The target is the protein with UniProt accession Q2FT37: MGHHLKRVVSPKSWGIPRKTDKFVTKTSPGPHNKNALPIVVWARDQMGIVRNMKEAKHVLREREIIVNGRPVRHPDMGIGIFDIVSIPKSGKHYRILRDKKGRHVTIPIDEDAASSRLVKITNKTIVKGGRIQLNLRDGSNVLTDKQYKSGDSIVLSLKEGQKNEIIDHFPFQPGNMAMIIGGKHSGVVGRIIEHIPVPGSLPNRVILKDESSGESFETIDEYVVMVGRESPAIDRWGIEE

The starting antibody Fv, numbered sequentially along each chain: VH: QVQLVQSGAEVKKPGASVKVSCKASGYTFTGYQMHWVRQAPGQGLEWVGWINPLRGGTFYAQKFQGRVTMTRDTSISTAYMELSRLRSDDTAVYYCAREYDFMRGYMDYWGRGTLVTVSS VL: QAVLTQPPSVSGAPGQRVTISCTGSSSNIGADLDVHWYQQLPGTAPKLLIYGNSNRPSGVPDRFSGSKSGTSASLAITGLQAEDEADYYCQSYDFSLNGYVFGGGTQLTVL

Computed backbone of the complex, before any changes:
């Protein structure tokens, strides 16, 4: 059983009408924190593929919805930006992104695009045996023998037999392409110009150039997600409204 | 009870565009995906694409990518398919078809079809 | 040329059993993807006959049945009747083409 909250206080990022129902499903603890969208809200309210909680529970019990390569069993499981949502039996695949107002949007994608996911490295930990654990923005982790840095993005395979293999890497560095996931410039894709370290506990600053307008702007490093090297690797992301 | 009423036959010249409509009744229009499928004279069925009418998301067969646009108007429960830069081999009956089960992808109700003839 | 292969025609006498095959590949039927069947009477739109390999919608007689095995599916019609004279299409999804695919169609003639 999931938690409920009044619909009028639901996060705007869910993109649902706040006036049509009294209560909505709360997101359970897990990936993507408070901005996570419950899978039942996605299926019922964004996609219209189930009509009520009973249908949603049936679909989930049958393992018909796959998120990041794993069947979803609970209607309050949260999804968020860069997640891959698949319905394999009907060949439908989606990537979750955000628009300029910070709302979740659902982008239809093909089978090849759905075979991997993009994720930011938030930090790393040395674990037993001297191996490196990369701790990822969505709360997951992977082990590696290679050197990656906080702020980099990696692309993880979702293919059977290759699950969680790192198949690509987008370093956080000048000249590479990034998407902004928070603050004033949310949804903007820009090229890193400069990373400005800030002493103490204040966030580091990042200067980017918005390739579409040619304008430079500044944000904090926590809002920056690398999406390519010198060119965008993910041109189907719905970044331009 | 469920009905999909399509617009009438069209005759077009090569290079033109055509927009076929499909008006739904007898069910909640935004609760089901809509497919477009065509059939050239004497030939089999060919899938063109789908639209989810709730938020307007679309997915097109690769053959039609760049030439087809699917839209809808939820206030009148109508789906549209527009095909541009028409060629003579686009001559076909164009069907709209409702997808009943989003999880399985089968089409339980079909419109009667709209003949589009492309000739010089 | 169709991604799903069907015989171009089959025939049978009234009362007999006929089968219509639908042969796919590892990118569709062989990937455990469902097969659906449609009947198209002359001059009409297709009508759903079988969904999810073997399920009949309400109103479809139980003399129509479907099955799937490996990379192939089959539609069987028992107790053949004159009104069964139609074209029959199988349909699946193909993940290498990223799209829905139909068989080439089978013309059933009742003798």
């Amino acid at each position: 059983m999931g938690h409920h909250l009044k619909r009028v206080v639901s996060p705007k990022s869910w993109g649902i009408p706040r006036k049509t129902d009294k209560f909505v499903t709360k997101t359970s603890p897990g990936p993507h924190n408070k901005n996570a969208l419950p899978i039942v809200v996605w299926a019922r309210d964004q996609m219209g593929i189930v009509r009520n909680m009973k249908e949603a529970k049936h679909v989930l019990r049958e393992r018909e919805i796959i998120v990041n390569g794993r069947p979803v069993r609970h209607p309050d499981m949260g999804i968020g930006i860069f997640d891959i949502v698949s319905i394999p039996k009907s060949g439908k695949h989606y990537r979750i992104l955000r628009d300029k107002k910070g709302r979740h949007v659902t982008i239809p994608i093909d089978e090849d695009a759905a075979s991997s996911r993009l994720v930011k490295i938030t930090n790393k930990t040395i674990v037993k045996g001297g191996r490196i654990q990369l701790n990822l923005r969505d709360g997951s982790n992977v082990l590696t023998d290679k050197q990656y840095k906080s702020g980099d993005s990696i692309v993880l395979s979702l293919k059977e037999g290759q699950k969680n293999e790192i198949i690509d890497h987008f370093p956080f560095q000048p000249g590479n392409m990034a998407m902004i996931i928070g603050g004033k410039h949310s949804g903007v894709v820009g090229r890193i110009i400069e990373h400005i370290p800030v002493p103490g506990s204040l966030p580091n600053r990042v200067i980017l150039k918005d390739e579409s307008s040619g304008e430079s702007f500044e944000t904090i490093d926590e809002y920056v997600v690398m999406v390519g090297r010198e060119s965008p690797a993910i041109d189907r992301w719905g970044i331009e409204e | 009870q469920v009905q999909l009423v399509q617009s009438g036959a069209e005759v077009k010249k090569p290079g033109a565009s055509v927009k076929v409509s499909c008006k739904a009744s007898g069910y909640t229009f935004t609760g089901y995906q809509m497919h477009w499928v065509r059939q050239a004279p004497g030939q089999g069925l060919e899938w063109v694409g789908w639209i989810n009418p709730l938020r307007g998301g679309t997915f097109y067969a690769q053959k039609f990518q760049g030439r087809v646009t699917m839209t809808r108007d939820t206030s009148i429960s109508t789906a549209y398919m527009e095909l541009s830069r028409l060629r003579s081999d686009d001559t076909a009956v164009y069907y709209c078809a409702r997808e009943y089960d989003f999880m399985r992808g089968y089409m339980d109700y079909w419109g009667r079809g709209t003949l589009v003839t492309v000739s010089s | 040329q169709a991604v799903l292969t069907q015989p171009p025609s089959v025939s049978g006498a009234p009362g007999q059993r006929v089968t219509i095959s639908c042969t796919g590949s590892s990118s569709n039927i062989g990937a455990d993807l469902d097969v659906h069947w449609y009947q198209q009477l002359p001059g009409t739109a297709p009508k759903l006959l079988i969904y999810g390999n073997s399920n009949r919608p309400s109103g479809v007689p139980d003399r129509f049945s479907g099955s799937k095995s490996g990379t192939s599916a089959s539609l069987a019609i028992t107790g053949l009747q004159a009104e069964d004279e139609a074209d029959y299409y199988c349909q699946s999804y193909d993940f290498s083409l990223n799209g829905y695919v139909f068989g080439g169609g089978t013309q059933l003639t009742v003798l």

Every structure and binding outcome described here is a computational prediction rather than a measurement.

## Design 1: light L33Q

Light L33, in CDR-L1, rests against target K89. The calculation is indifferent to L33Q, so the starting Fv remains the parent sequence, the one on which substitutions are made. The glutamine hydrogen bonds to the backbone of target P88, and light D34 gains a salt bridge to K89. These polar contacts may just offset the lost packing.

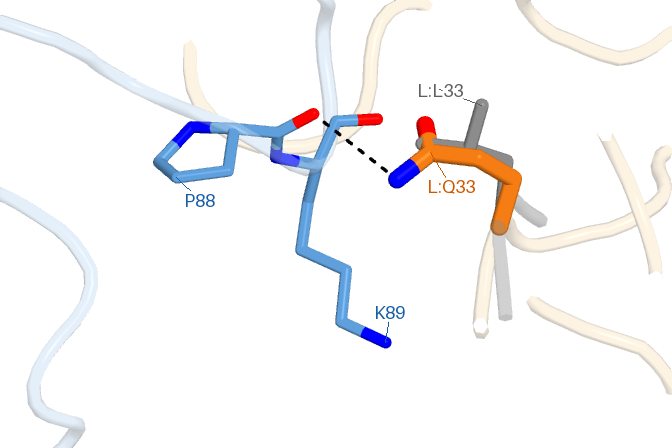
Light L33Q beside target P88 and K89, with the old side chain gray, the new one orange and target residues blue. Each close-up shows one of several predicted models, with close polar atoms joined by dashes; a bond that most other predictions lack is treated as absent in the text.

## Design 2: light L33E

Light L33E replaces the same leucine on target K89 with an acid. It is strongly disfavored by the calculation and is dropped. No reliable binding pose emerges, so contacts cannot explain the result. Although glutamate could pair with lysine, a further negative charge between light D32 and D34 may be too much.

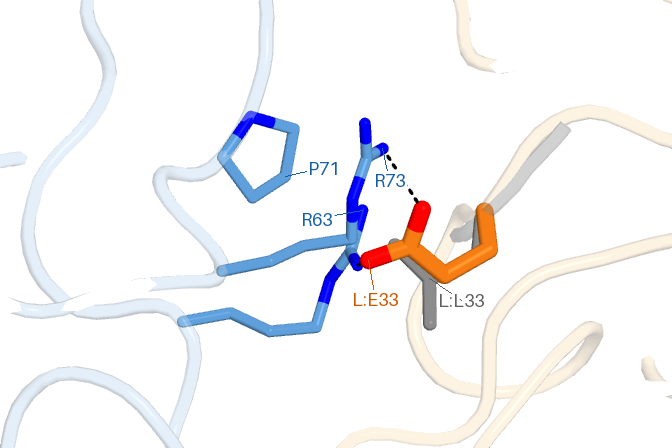
Light L33E with target R63, P71 and R73, the parent superimposed on the new pose.

## Design 3: light L33F

Light L33F offers target K89 an aromatic ring in place of leucine. The calculation favors it, and it enters the parent sequence. The ring keeps the contact with K89, which gains a salt bridge to light D34 and loses its packing with heavy R104. A broad, uncharged face probably suits the lysine's hydrocarbon stem.

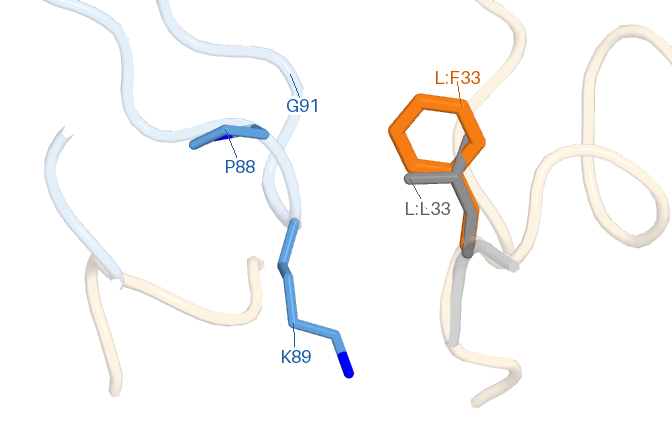
Light L33F with target P88, K89 and G91.

## Design 4: heavy F102I, light N98K

Heavy F102 in CDR-H3 lies among target I49, I87, K92 and Y94, while light N98 in CDR-L3 contacts target D110 and E111. Together, F102I and N98K are neither favored nor disfavored, and the parent sequence stands. Isoleucine keeps the backbone hydrogen bonds to target S90 and K92 but loses Y94. Lysine gives up E111 and forms salt bridges with target D110 and D112. Gains and losses may cancel.

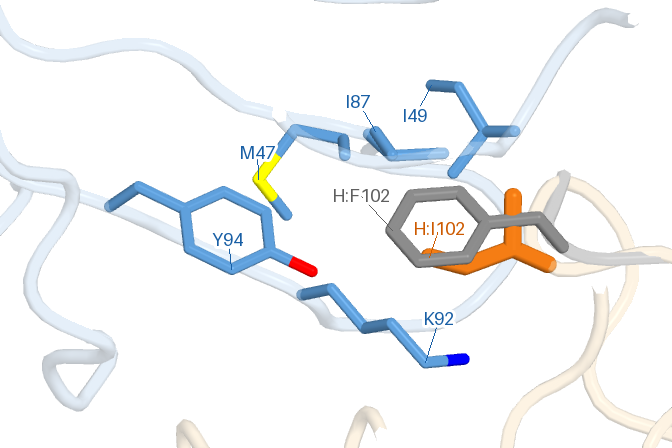
Heavy F102I among target M47, I49, I87, K92 and Y94.

## Design 5: heavy R55K, light D34Y

Heavy R55 in CDR-H2 touches target Q46 and hydrogen bonds to the backbone of target G15; light D34 pairs with target K89. R55K with D34Y makes little difference to the calculation, and neither is kept. The new lysine retains only Q46, and the tyrosine lies against K89, suggesting that the original polar contacts are replaceable.

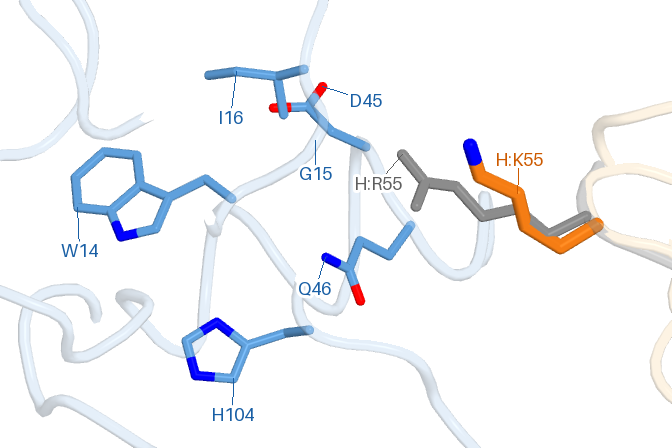
Heavy R55K near target G15, D45 and Q46.

## Design 6: heavy F59L, light N98G

Heavy F59 in CDR-H2 covers target I109 and D110, and light N98 meets target D110 and E111. The calculation heavily disfavors F59L with N98G, leaving the parent sequence unchanged. The complex cannot be modelled with confidence. Lost aromatic packing or a more flexible CDR-L3 could be responsible, but this pair cannot separate the two.

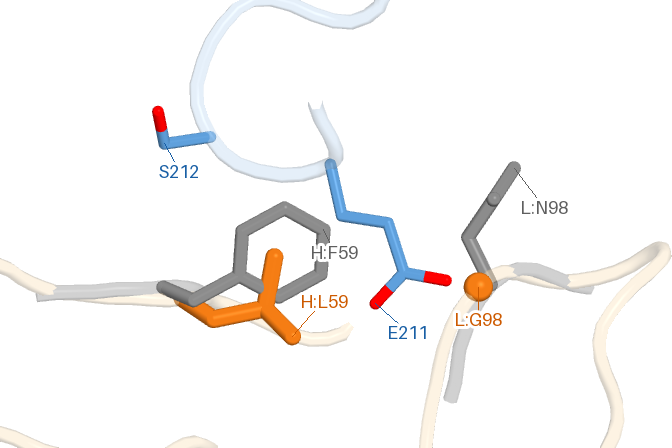
Heavy F59L and light N98G with target E211 and S212, the parent overlaid on the new pose.

## Design 7: light Y93W

Light Y93 in CDR-L3 sits against target G91 and E111, hydrogen bonding to E111 and the G91 backbone. Y93W is sharply disfavored and is discarded. The prediction yields no dependable pose. Tryptophan is bulkier and lacks the hydroxyl, so it probably cannot reproduce tyrosine's fit and hydrogen bonds.

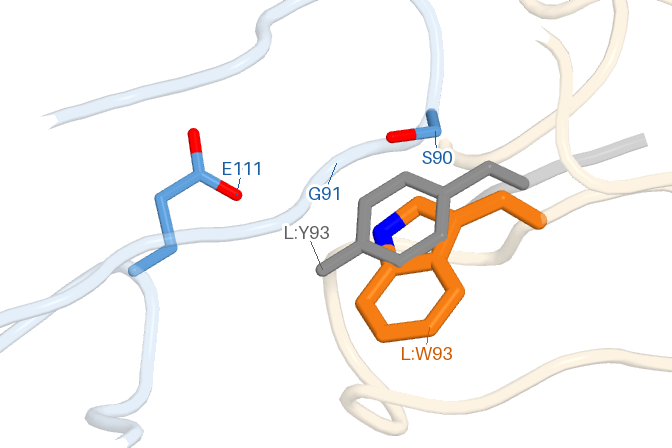
Light Y93W with target S90, G91 and E111.

## Design 8: heavy M103W, light N98S

Heavy M103 in CDR-H3 occupies a largely hydrophobic patch of target I49, V59, E64, I65 and I87. Light N98 touches target D110 and E111 and hydrogen bonds to the E111 backbone. M103W with N98S is favored by the calculation, and both join the parent sequence.

Each new residue keeps its predecessor's contacts. At target K89, heavy R104 regains its packing and light D34 loses its salt bridge. Tryptophan may fill the patch more completely, though serine could also contribute.

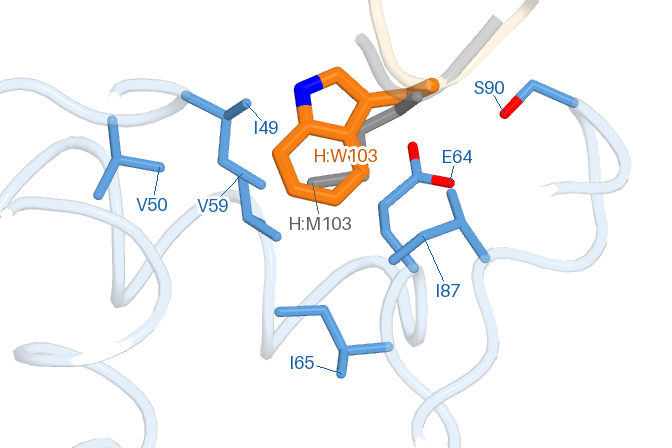
Heavy M103W against target I49, V59, E64, I65 and I87.

## Design 9: heavy W50Y, light F95Y

Heavy W50 in CDR-H2 spans target K92, Y94 and P108, and light F95 in CDR-L3 leans on target E111. With W50Y and F95Y, the design comes out level with the parent sequence, which is retained. Heavy Y50 reaches only K92, while light Y95 stays on E111. New backbone hydrogen bonds, from heavy G31 to target R51 and light D32 to target K89, may compensate for the smaller ring.

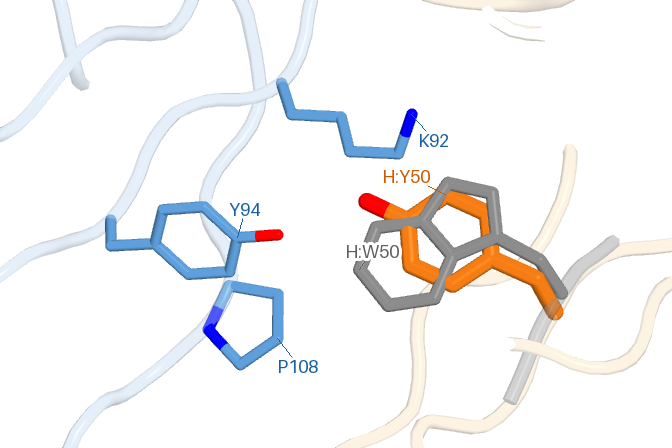
Heavy W50Y with target K92, Y94 and P108.

## Design 10: light S98K, light Y100E

In CDR-L3, light S98 contacts target D110 and E111, and light Y100 hydrogen bonds to target K92 and the backbone of target S90. S98K with Y100E is strongly disfavored and is not carried forward. The Fv has no trustworthy placement. Since lysine at light 98 is tolerated in design 4, Y100E is the likelier cause, although it is never tested alone.

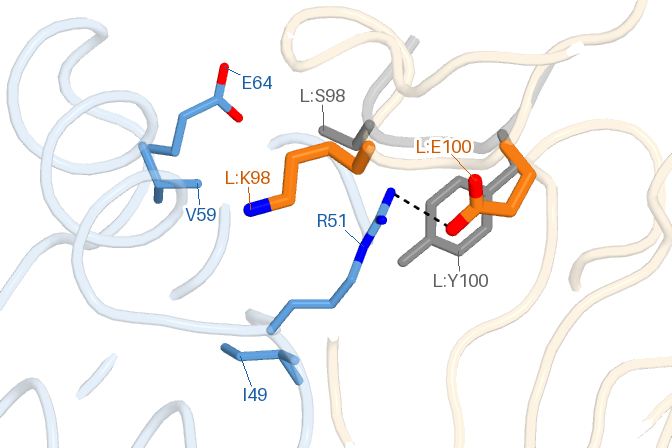
Light S98K and Y100E with target I49, R51, V59 and E64, the parent superimposed on the new pose.

## Design 11: heavy R55S, light F95Y

Heavy R55 now touches target Q46 and hydrogen bonds to the backbones of target G15 and D45; light F95 rests on target E111. The calculation slightly favors R55S with F95Y, and the parent sequence takes both.

Serine only grazes target Q46 and M47, and tyrosine keeps E111. Heavy G31 gains a backbone hydrogen bond to target R51, while heavy W103 loses its own to target S90. These contacts do not clearly explain the small gain or assign it to either substitution.

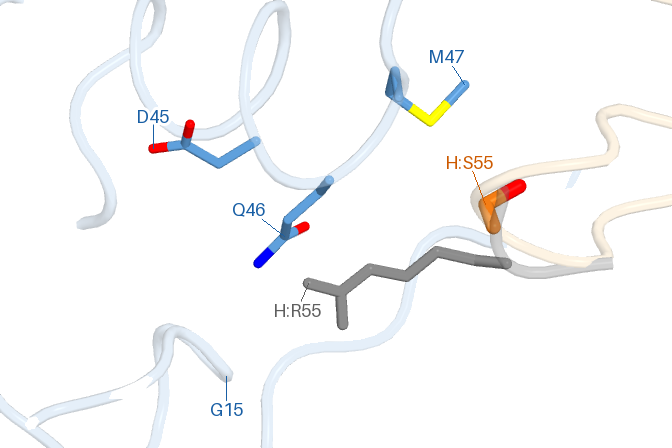
Heavy R55S near target G15, D45, Q46 and M47.

## Design 12: heavy W50E

Heavy W50E puts an acid where tryptophan covers target K92, Y94 and P108. It is disfavored by a wide margin, and the parent sequence keeps W50. No convincing pose is found. A possible charge pair with K92 seems a poor replacement for an aromatic surface.

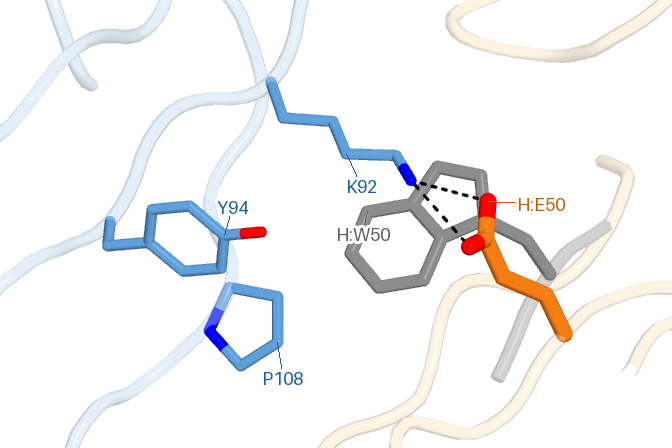
Heavy W50E with target K92, Y94 and P108.

## Design 13: heavy W50I, light Y93H

Heavy W50I removes the ring lying on target K92, Y94 and P108, and light Y93H replaces the tyrosine bonded to target G91 and E111. The calculation disfavors the pair, so neither is adopted. Isoleucine scarcely reaches K92. Histidine touches target S90 and G91 but makes none of the tyrosine's hydrogen bonds. Either loss could outweigh gains elsewhere, such as a hydrogen bond from heavy Y32 to target R51.

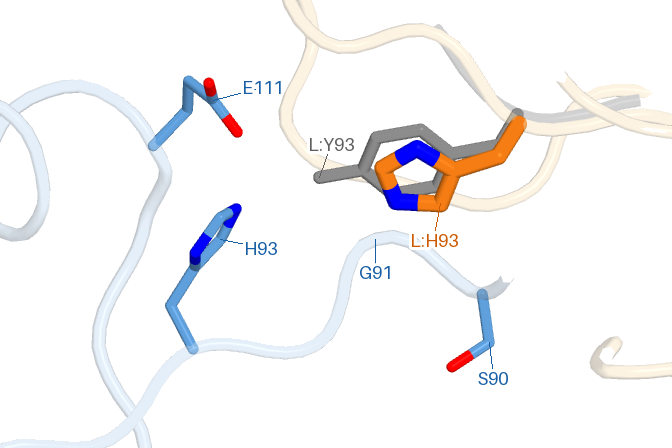
Light Y93H with target S90, G91, H93 and E111.

## Design 14: heavy F102I, heavy W103F

Heavy F102 contacts target I49, I87, K92 and Y94, and heavy W103 fills the adjoining hydrophobic patch. For F102I with W103F, the calculation shows no clear preference, and the parent sequence stays. Heavy F103 reaches the same residues as tryptophan, while heavy I102 loses Y94 and the backbone hydrogen bond to K92. This region appears to accept several hydrophobic shapes.

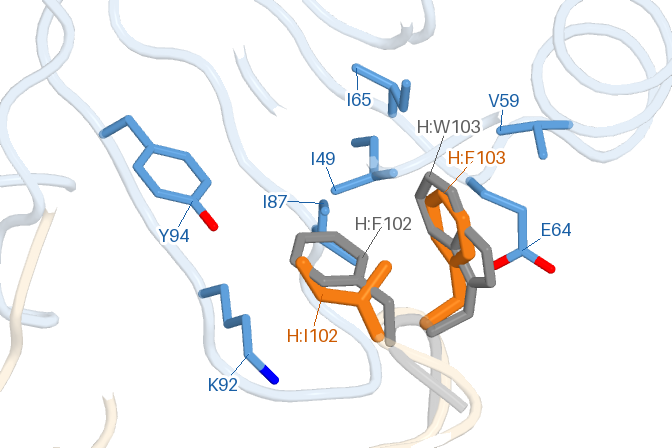
Heavy F102I and W103F among target I49, V59, E64, I65, I87, K92 and Y94.

## What the target wants from a binder

The best design of the series carries heavy R55S and M103W with light L33F, F95Y and N98S. The calculation strongly favors it over the start and predicts its interface with confidence.

Its sequence: VH: QVQLVQSGAEVKKPGASVKVSCKASGYTFTGYQMHWVRQAPGQGLEWVGWINPLSGGTFYAQKFQGRVTMTRDTSISTAYMELSRLRSDDTAVYYCAREYDFWRGYMDYWGRGTLVTVSS VL: QAVLTQPPSVSGAPGQRVTISCTGSSSNIGADFDVHWYQQLPGTAPKLLIYGNSNRPSGVPDRFSGSKSGTSASLAITGLQAEDEADYYCQSYDYSLSGYVFGGGTQLTVL

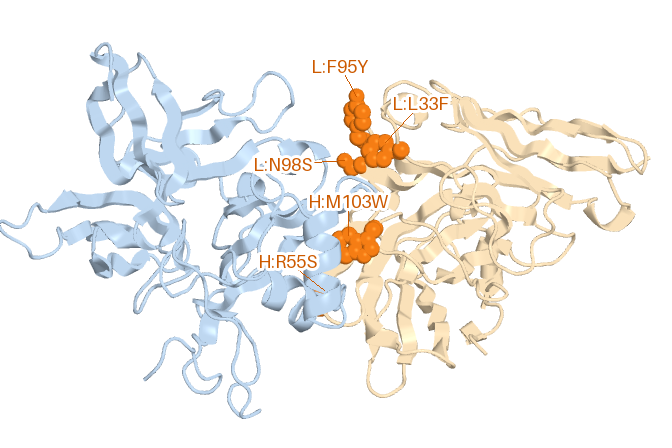
The final complex, with the target pale blue, the binder pale orange and side chains that differ from the start as orange spheres.

The predictions favor hydrophobic side chains at heavy 102 and 103, against the target surface around I49 and I87. The best design uses phenylalanine and tryptophan, though isoleucine and phenylalanine together do about as well. Around target K92, they favor an aromatic ring at heavy 50, alongside the heavy E99 salt bridge and the light Y100 hydrogen bond. Tyrosine is preferred at light 93, where it bonds to target G91 and E111.

Phenylalanine is the favored residue at light 33, although its packing with target K89 is not evident in the final model. Heavy F59 covers target P108 to D110, and light 95 accepts phenylalanine or tyrosine against target E111. Serine suffices at heavy 55 and light 98.

The predictions argue against glutamate at light 33 or heavy 50, despite the nearby target lysines, and against tryptophan at light 93. They also disfavor heavy F59L with light N98G, light S98K with Y100E, and heavy W50I with light Y93H, each judged only as a pair.